Target, a PepSY-like domain-containing protein from Alphaproteobacteria: MTRALSIFAVATGVISLAACERTGPQAPTASAPAAAAAPATTITPTAGPDLPGAVRAVVLTARPGMIISEAELKEREGRRYYDVEGRMADGSDIELDLLETPSGWKVVEVQRDLPWNKVPGRVREAVEGARAGFTPVRVIESTQADDGSVIYELFAEGQPATPALEVRVRDGQAEVLKEVWPH

Starting binder, a nanobody of 122 residues: EVQLLESGGGLVQPGGSLRLSCAASGFPISTSTVSWVRQAPGKGPEWVSGISSYRGNPYYADSVKGRFTISRDNSKNTLYLQMNSLRAEDTAVYYCAKHRFLSFGVDSIAYRGQGTLVTVSS

Backbone model:
Amino acid sequence: MTRALSIFAVATGVISLAACERTGPQAPTASAPAAAAAPATTITPTAGPDLPGAVRAVVLTARPGMIISEAELKEREGRRYYDVEGRMADGSDIELDLLETPSGWKVVEVQRDLPWNKVPGRVREAVEGARAGFTPVRVIESTQADDGSVIYELFAEGQPATPALEVRVRDGQAEVLKEVWPH
Amino acid sequence: EVQLLESGGGLVQPGGSLRLSCAASGFPISTSTVSWVRQAPGKGPEWVSGISSYRGNPYYADSVKGRFTISRDNSKNTLYLQMNSLRAEDTAVYYCAKHRFLSFGVDSIAYRGQGTLVTVSS
Repeated sequence: MTRALSIFAVATGVISLAACERTGPQAPTASAPAAAAAPATTITPTAGPDLPGAVRAVVLTARPGMIISEAELKEREGRRYYDVEGRMADGSDIELDLLETPSGWKVVEVQRDLPWNKVPGRVREAVEGARAGFTPVRVIESTQADDGSVIYELFAEGQPATPALEVRVRDGQAEVLKEVWPH
Repeated sequence: EVQLLESGGGLVQPGGSLRLSCAASGFPISTSTVSWVRQAPGKGPEWVSGISSYRGNPYYADSVKGRFTISRDNSKNTLYLQMNSLRAEDTAVYYCAKHRFLSFGVDSIAYRGQGTLVTVSS
């Protein structure tokens, strides 16, 4: 499963190679381009009524009681994905990523935010071992359908945009990752 | 169509205050992960502050904590950044961003506006 790579693209001016040595003022020939979307990905927002019934059925089978709020159809490298976001009955935010296959839509990733006290003890123990006394201000749990692993992204106070630590649980073992999960 | 329109930038002396606004359309701010990101001349983008869609909790970078306050007015679909005790290093173009779902990472930004310039100088 591929985590969509979104790059905050700084608008850069594109300067024409044609030099103008004339005395008249040159109209601005280049403006900073608009920030680019992630490469080779087409994103189409999908309102709830327009969500295909097959996609909705898969989502609600995987997460009964989810209230779907919005979705996006993403097309990348000839493959179609739906990212479907909503809320669970407890008010927590949830996102499901689905991939279109020849046999239908399949869930490939589920993300939730979790309170620290709901994170499994083996994850909390692994975090304490790697960084004593660390308490995250935010945790995102990501469940991977392809290998059944669960990634916990842990965010420090003051830096909630980039995980301070990531822990993978696989086959009952928690491991603090040395590099950002590439998926 | 998703749009984010920033306003409120300008020239201000050190120690001064500004309030930035971001009028959003095409999506509800109340259920979205949104943030302010700034880019100083010659530097890469720096995340400043955000509101998670989870319960709407505010978050701040250490560089602005205690000086900046993020807020939203869901009835006006508008995000704000109150900036107090401004310093020369706060000079930047400030962008409002809607993230793709839960993450604040710069790689998760789905939409941003054209930005508003804040200049802090004597």

The site lay mainly on the target's strands, which were rich in charged residues, and on its loop from Glu157 to Ala161. The nanobody met it with the CDR2 and CDR3 loops and part of its framework. Residues are numbered sequentially along each chain, without an antibody numbering scheme. All structures and outcomes here were computed, not measured.

## Candidate 1: Gly105 to Ser

Gly105, in CDR3, only brushed target Ala161. With Ser in its place, the target was predicted to be engaged about as well as by the starting binder, which remained the working design. The pose shifted, but Ser105 made the same faint contact, suggesting that its hydroxyl added little.

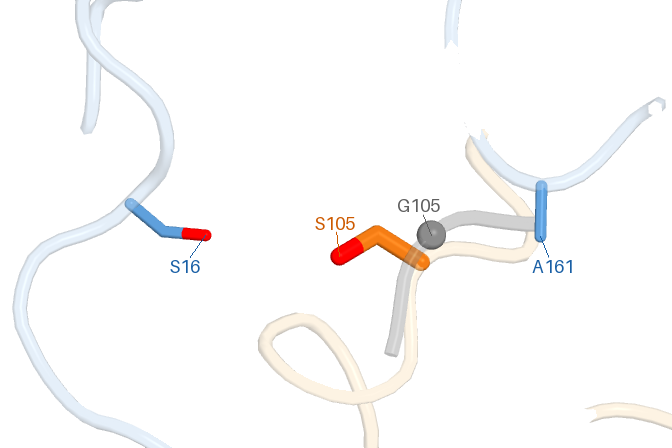
Gly105 to Ser near target Ser16 and Ala161, with the old residue in gray, the new one in orange and target residues in blue. Dashes in these pictures mark polar contacts in a single prediction; some don't hold up in repeat predictions, and the text doesn't count them.

## Candidate 2: Ser30 to Asp, Tyr54 to Arg

Ser30, in CDR1, had no lasting target contact, while Tyr54, in CDR2, lay against target Asp93 and formed a backbone hydrogen bond to it. The two mutations made the nanobody a looser predicted partner and were dropped. No reliable binding pose emerged, so the contacts offered no explanation, and neither mutation could be blamed alone.

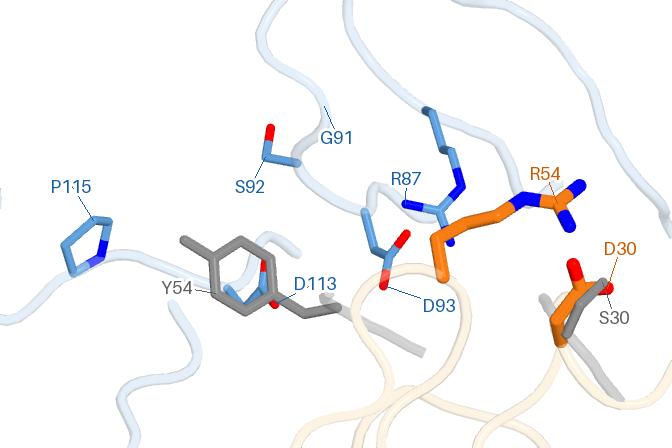
Tyr54 to Arg and Ser30 to Asp, overlaid on the earlier pose, with target Arg87, Asp93 and Asp113.

## Candidate 3: Ser52 to Asp, Tyr59 to Met

In CDR2, Ser52 grazed target Arg138, and Tyr59 rested on target Val137, Arg138 and Pro160. For this variant, predicted affinity fell, and the working design stood. The complex could not be modelled with confidence. Losing the broad aromatic ring may have cost packing, although Asp52 could also have contributed.

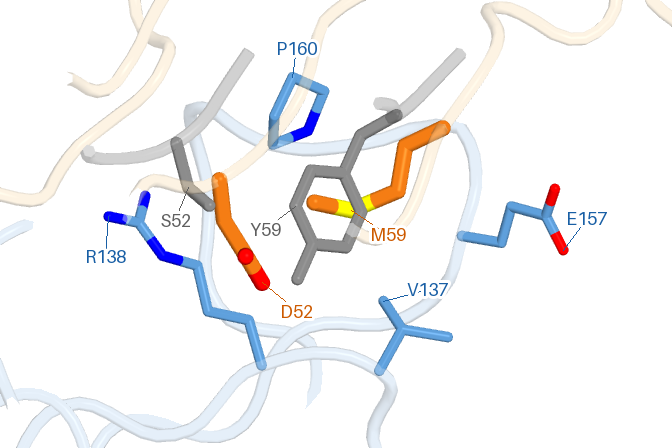
Tyr59 to Met and Ser52 to Asp, with target Val137, Arg138, Glu157 and Pro160.

## Candidate 4: Asp107 to Thr

Asp107, in CDR3, made only slight contact with target Ser6. Under the mutation to Thr, computed affinity moved downward, so Asp was retained. The variant had no dependable pose, and so faint an original contact did not explain the loss.

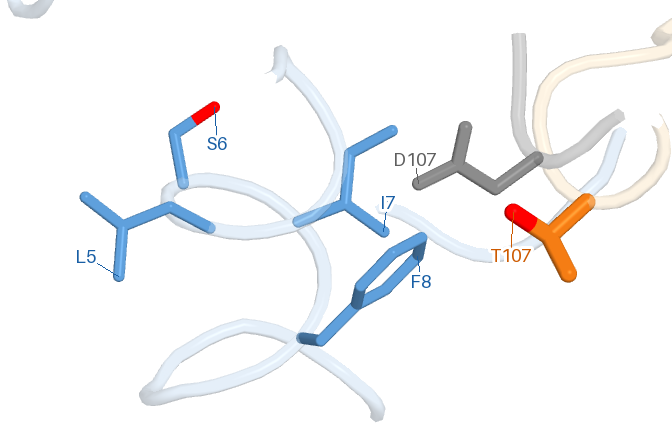
Asp107 to Thr beside target Leu5, Ser6, Ile7 and Phe8.

## Candidate 5: Ser53 to Ala

Ser53, in CDR2, sat against target Asp93. With Ala there, predicted binding improved, and this candidate became the working design. Ala53 touched Asp93 only lightly, so added contact was not the explanation. Perhaps the serine hydroxyl had been shedding water without gaining a good hydrogen bond in return.

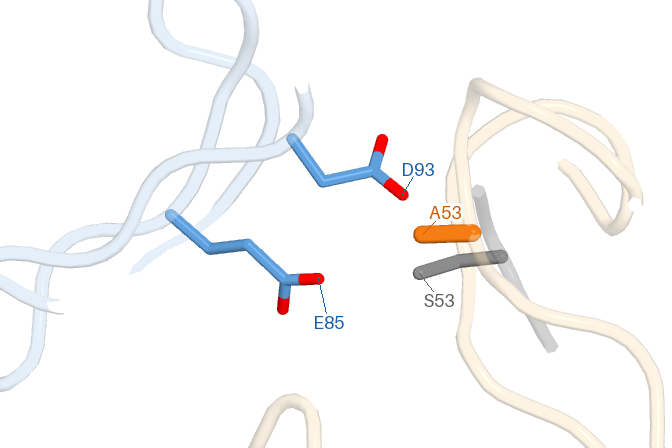
Ser53 to Ala beside target Glu85 and Asp93.

## Candidate 6: Ser52 to Tyr

In the new working design, Ser52 lay just within reach of target Asp93, Asp113 and Arg138. In the modelled complex, the Tyr variant bound far less favorably, and it was set aside. Its pose was uncertain, but a bulky ring plausibly did not fit the space that serine had occupied.

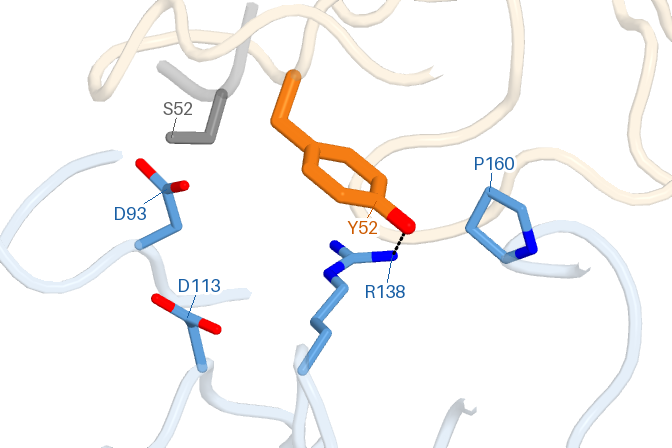
Ser52 to Tyr with target Asp93, Asp113, Arg138 and Pro160.

## Candidate 7: Tyr54 to Ser, Ser103 to His

Tyr54 now leaned on target Arg87 and kept its backbone hydrogen bond to Asp93, while Ser103, in CDR3, skimmed target Arg138. With both mutations in place, the target was predicted to be engaged far better, and both joined Ala53 in the working design.

Ser54 preserved the tyrosine's contacts and added a hydrogen bond to target Asp93. His103 packed against target Ile140 and hydrogen-bonded to Glu153. As the pose shifted, binder Arg55 exchanged a backbone hydrogen bond to target Asp93 for a salt bridge with Asp113, and binder Phe101 reached target Glu85. Pairing hydrogen-bond donors with the target's carboxylates probably helped, but the credit could not be divided between the mutations.

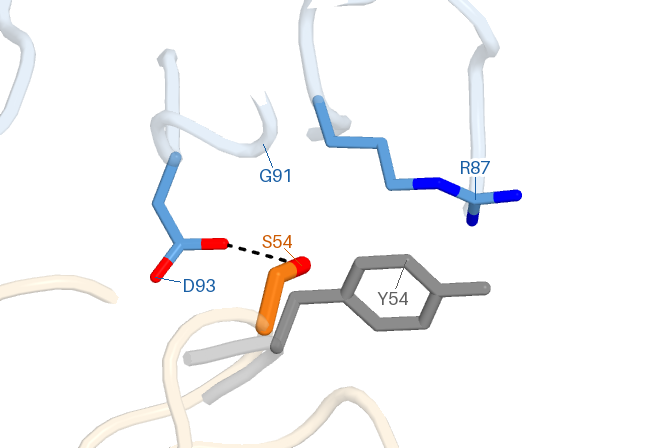
Tyr54 to Ser, with the old binder overlaid on the new pose, beside target Arg87, Gly91 and Asp93.

## Candidate 8: Arg100 to Asp, Asp107 to Gly

In CDR3, Arg100 lightly touched target Ile43, Glu72 and Glu95, and Asp107 had no persistent target contact. Predicted affinity fell sharply for this pair, and it was discarded. The pose moved, Asp100 only grazed target Lys74, Gly107 found no steady partner, and binder Arg55 lost its salt bridge with target Asp113. A negative charge near the target's glutamates may have been repelled, and removing Asp107, already unfavorable in candidate 4, may have added to the cost.

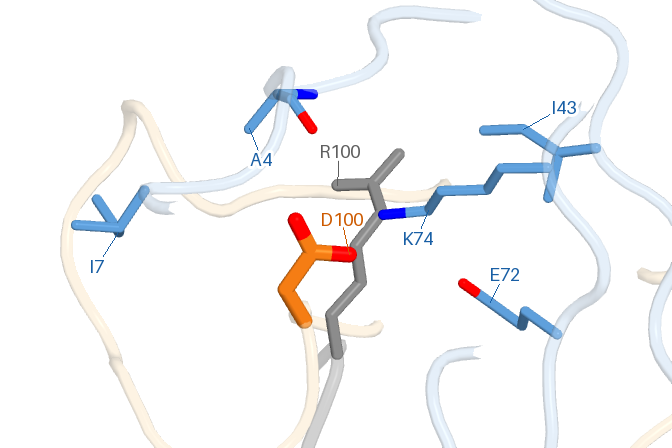
Arg100 to Asp with target Ile43, Glu72 and Lys74.

## Candidate 9: Thr31 to Glu

Thr31, in CDR1, made marginal contact with target Arg87. Under the mutation to Glu, computed affinity hardly moved, and Thr stayed. In a shifted pose, Glu31 lay against target Ser69 and formed no salt bridge with Arg87, so the new charge apparently contributed little.

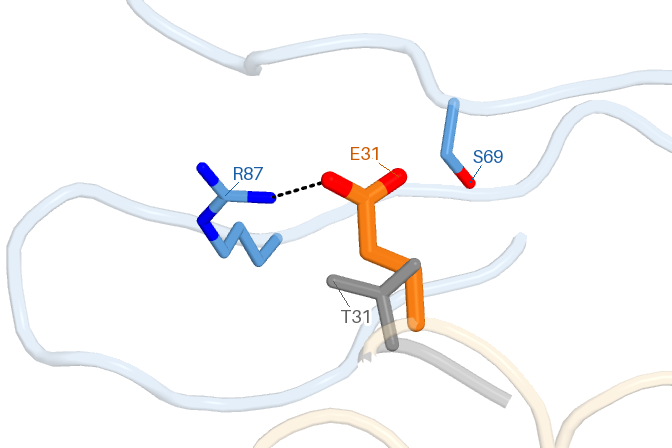
Thr31 to Glu near target Ser69 and Arg87.

## Candidate 10: Ser32 to Gln, Tyr59 to Asn

Ser32, in CDR1, brushed target Glu70, while Tyr59 still covered target Val137, Arg138 and Pro160. Relative to the working design, predicted binding deteriorated greatly, and neither mutation was kept. Gln32 touched Glu70 just as faintly, and Asn59 held only Pro160. The pose shifted, and binder Ser54 gained a hydrogen bond to the backbone of target Gly91. Lost aromatic packing was the likelier cause, consistent with candidate 3, although Tyr59 was never mutated alone.

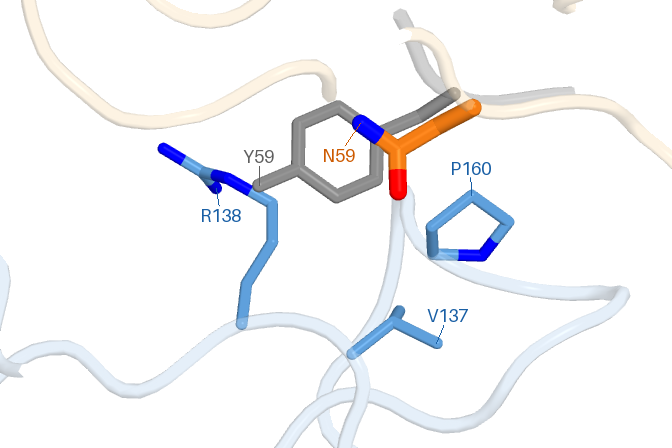
Tyr59 to Asn with target Val137, Arg138 and Pro160.

## Candidate 11: Phe104 to Asp

Phe104, in CDR3, rested against target Arg138 and Ala161. In the computed complex, the Asp variant bound far less favorably, so Phe was kept. No trustworthy pose was found. Although aspartate can pair with arginine, this position probably needed nonpolar bulk against the alanine and the arginine's hydrocarbon stem.

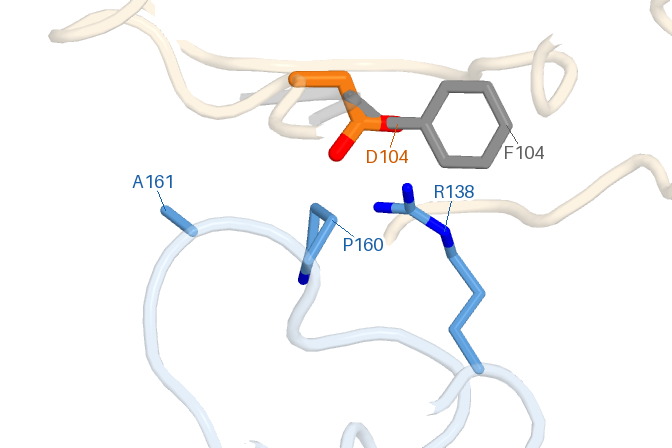
Phe104 to Asp with target Arg138, Pro160 and Ala161.

## Candidate 12: Phe104 to Leu

The same ring, lying on target Arg138 and Ala161, was next replaced by leucine. With Leu104 in place, the target was predicted to be engaged about equally well, and the working design was unchanged. Leu104 kept the contact with Ala161, and binder Phe101 gained one with target Glu95. Set beside the Asp result, this suggested that hydrophobicity mattered more here than aromaticity.

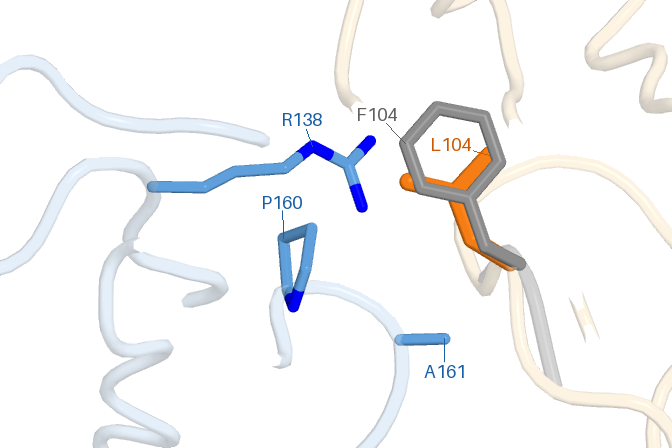
Phe104 to Leu with target Arg138, Pro160 and Ala161.

## Candidate 13: Arg55 to Lys

Arg55, in CDR2, lay along target Ser92 and Asp113, forming a salt bridge with the latter. With Lys engineered in, the nanobody was predicted to be an essentially unchanged partner, and Arg stayed. Lys55 contacted target Gly91 and made no salt bridge. In the altered pose, binder Ala53 gained a backbone hydrogen bond to target Asp93, and binder Phe101 moved from target Glu85, Asp93 and Ile94 to Asp83 and Glu95. Either the bridge was worth little or the rearrangement made up for it.

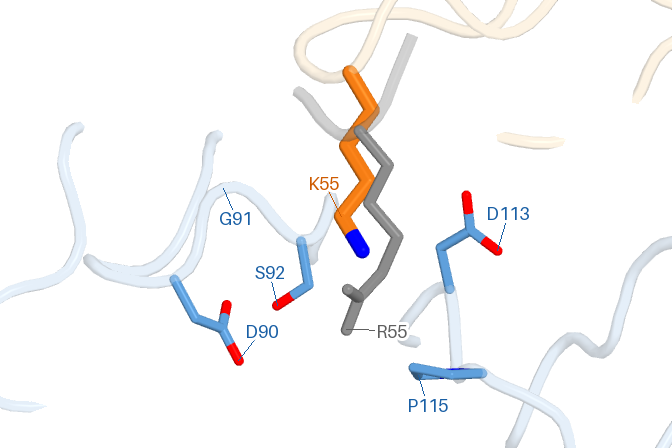
Arg55 to Lys with target Gly91, Ser92 and Asp113.

## Candidate 14: His103 to Tyr

His103 sat on target Ile140 and hydrogen-bonded to Glu153. For the Tyr variant, predicted affinity stayed about level, and His was retained. Tyr103 kept both interactions, added a hydrogen bond to target Gln111, and packed against Glu153 and Phe155. The extra contacts brought no clear gain, perhaps because either polar ring already supplied what mattered.

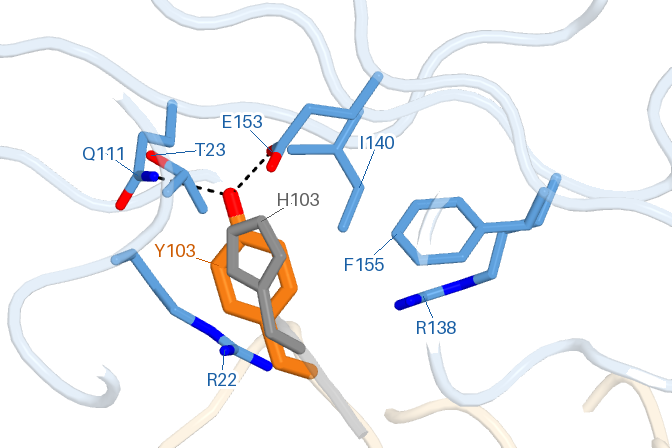
His103 to Tyr with target Gln111, Ile140, Glu153 and Phe155.

## Candidate 15: Phe101 to Gly

Phe101, in CDR3, spread across target Glu85, Gly86, Asp93 and Ile94. Under the mutation to Gly, computed affinity moved upward, and the change entered the working design. Gly101 formed a backbone hydrogen bond to target Glu85. With the accompanying shift in pose, binder Thr31 met target Ser69, binder Arg100 met target Glu72, and the backbone of binder Ala53 bonded to target Asp93, while binder Leu102 left target Ile140. The ring may have been a poor match for this acidic patch, and its removal probably let the loops settle into more suitable contacts.

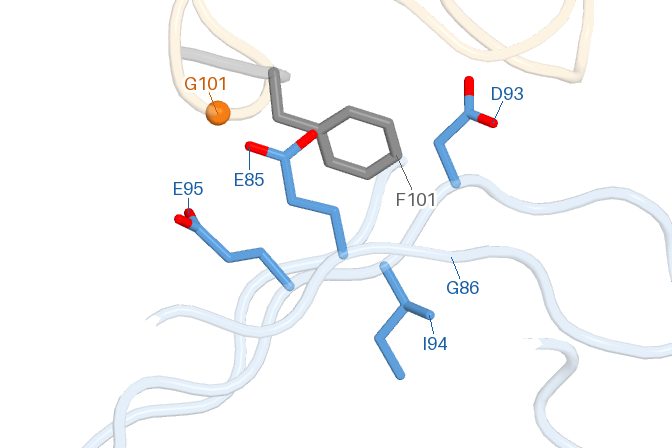
Phe101 to Gly with target Glu85, Gly86, Asp93, Ile94 and Glu95.

## The resulting design

The best design carried Ser53 to Ala, Tyr54 to Ser, Phe101 to Gly and Ser103 to His. Its interface was modelled with confidence, and its predicted binding was far better than that of the starting nanobody.

Final sequence: EVQLLESGGGLVQPGGSLRLSCAASGFPISTSTVSWVRQAPGKGPEWVSGISASRGNPYYADSVKGRFTISRDNSKNTLYLQMNSLRAEDTAVYYCAKHRGLHFGVDSIAYRGQGTLVTVSS

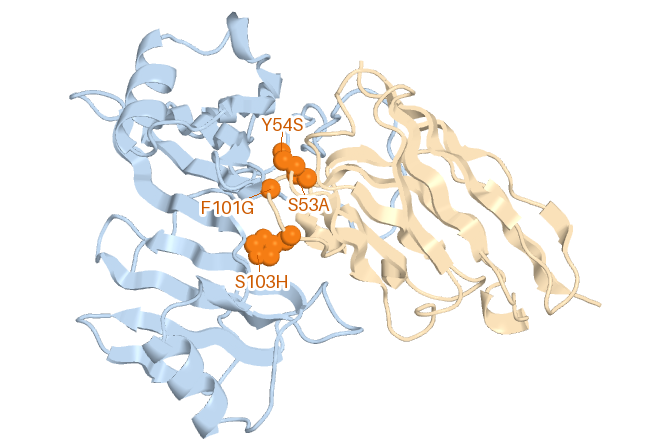
The whole final complex, with the target in pale blue, the binder in pale orange and the side chains that differ from the start as orange spheres.

The predictions favored small binder residues facing target Glu85 and Asp93: Ala53, Gly101 and Ser54, all forming hydrogen bonds through backbone or hydroxyl, although Ser54 was tested only together with His103. Around target Arg138, Ile140, Pro160 and Ala161, they favored larger side chains. These were a hydrophobic Phe or Leu at binder position 104, probably the aromatic Tyr59, and a His or Tyr at 103 able to bond to target Glu153.

Binder Lys65, Lys98, Arg100 and Arg55 formed salt bridges with target Glu157, Glu70, Glu72 and Asp113, respectively, though the last appeared dispensable. Binder Trp47, Asp62 and Leu102 also supported the modelled interface but were never varied.

The predictions argued against bulk at binder position 52, an acidic residue at 104 and, for reasons the contacts did not reveal, replacing Asp107. On the weaker evidence of paired mutations, they also discouraged arginine at 54, reversing the charge of Arg100 and giving up the ring of Tyr59.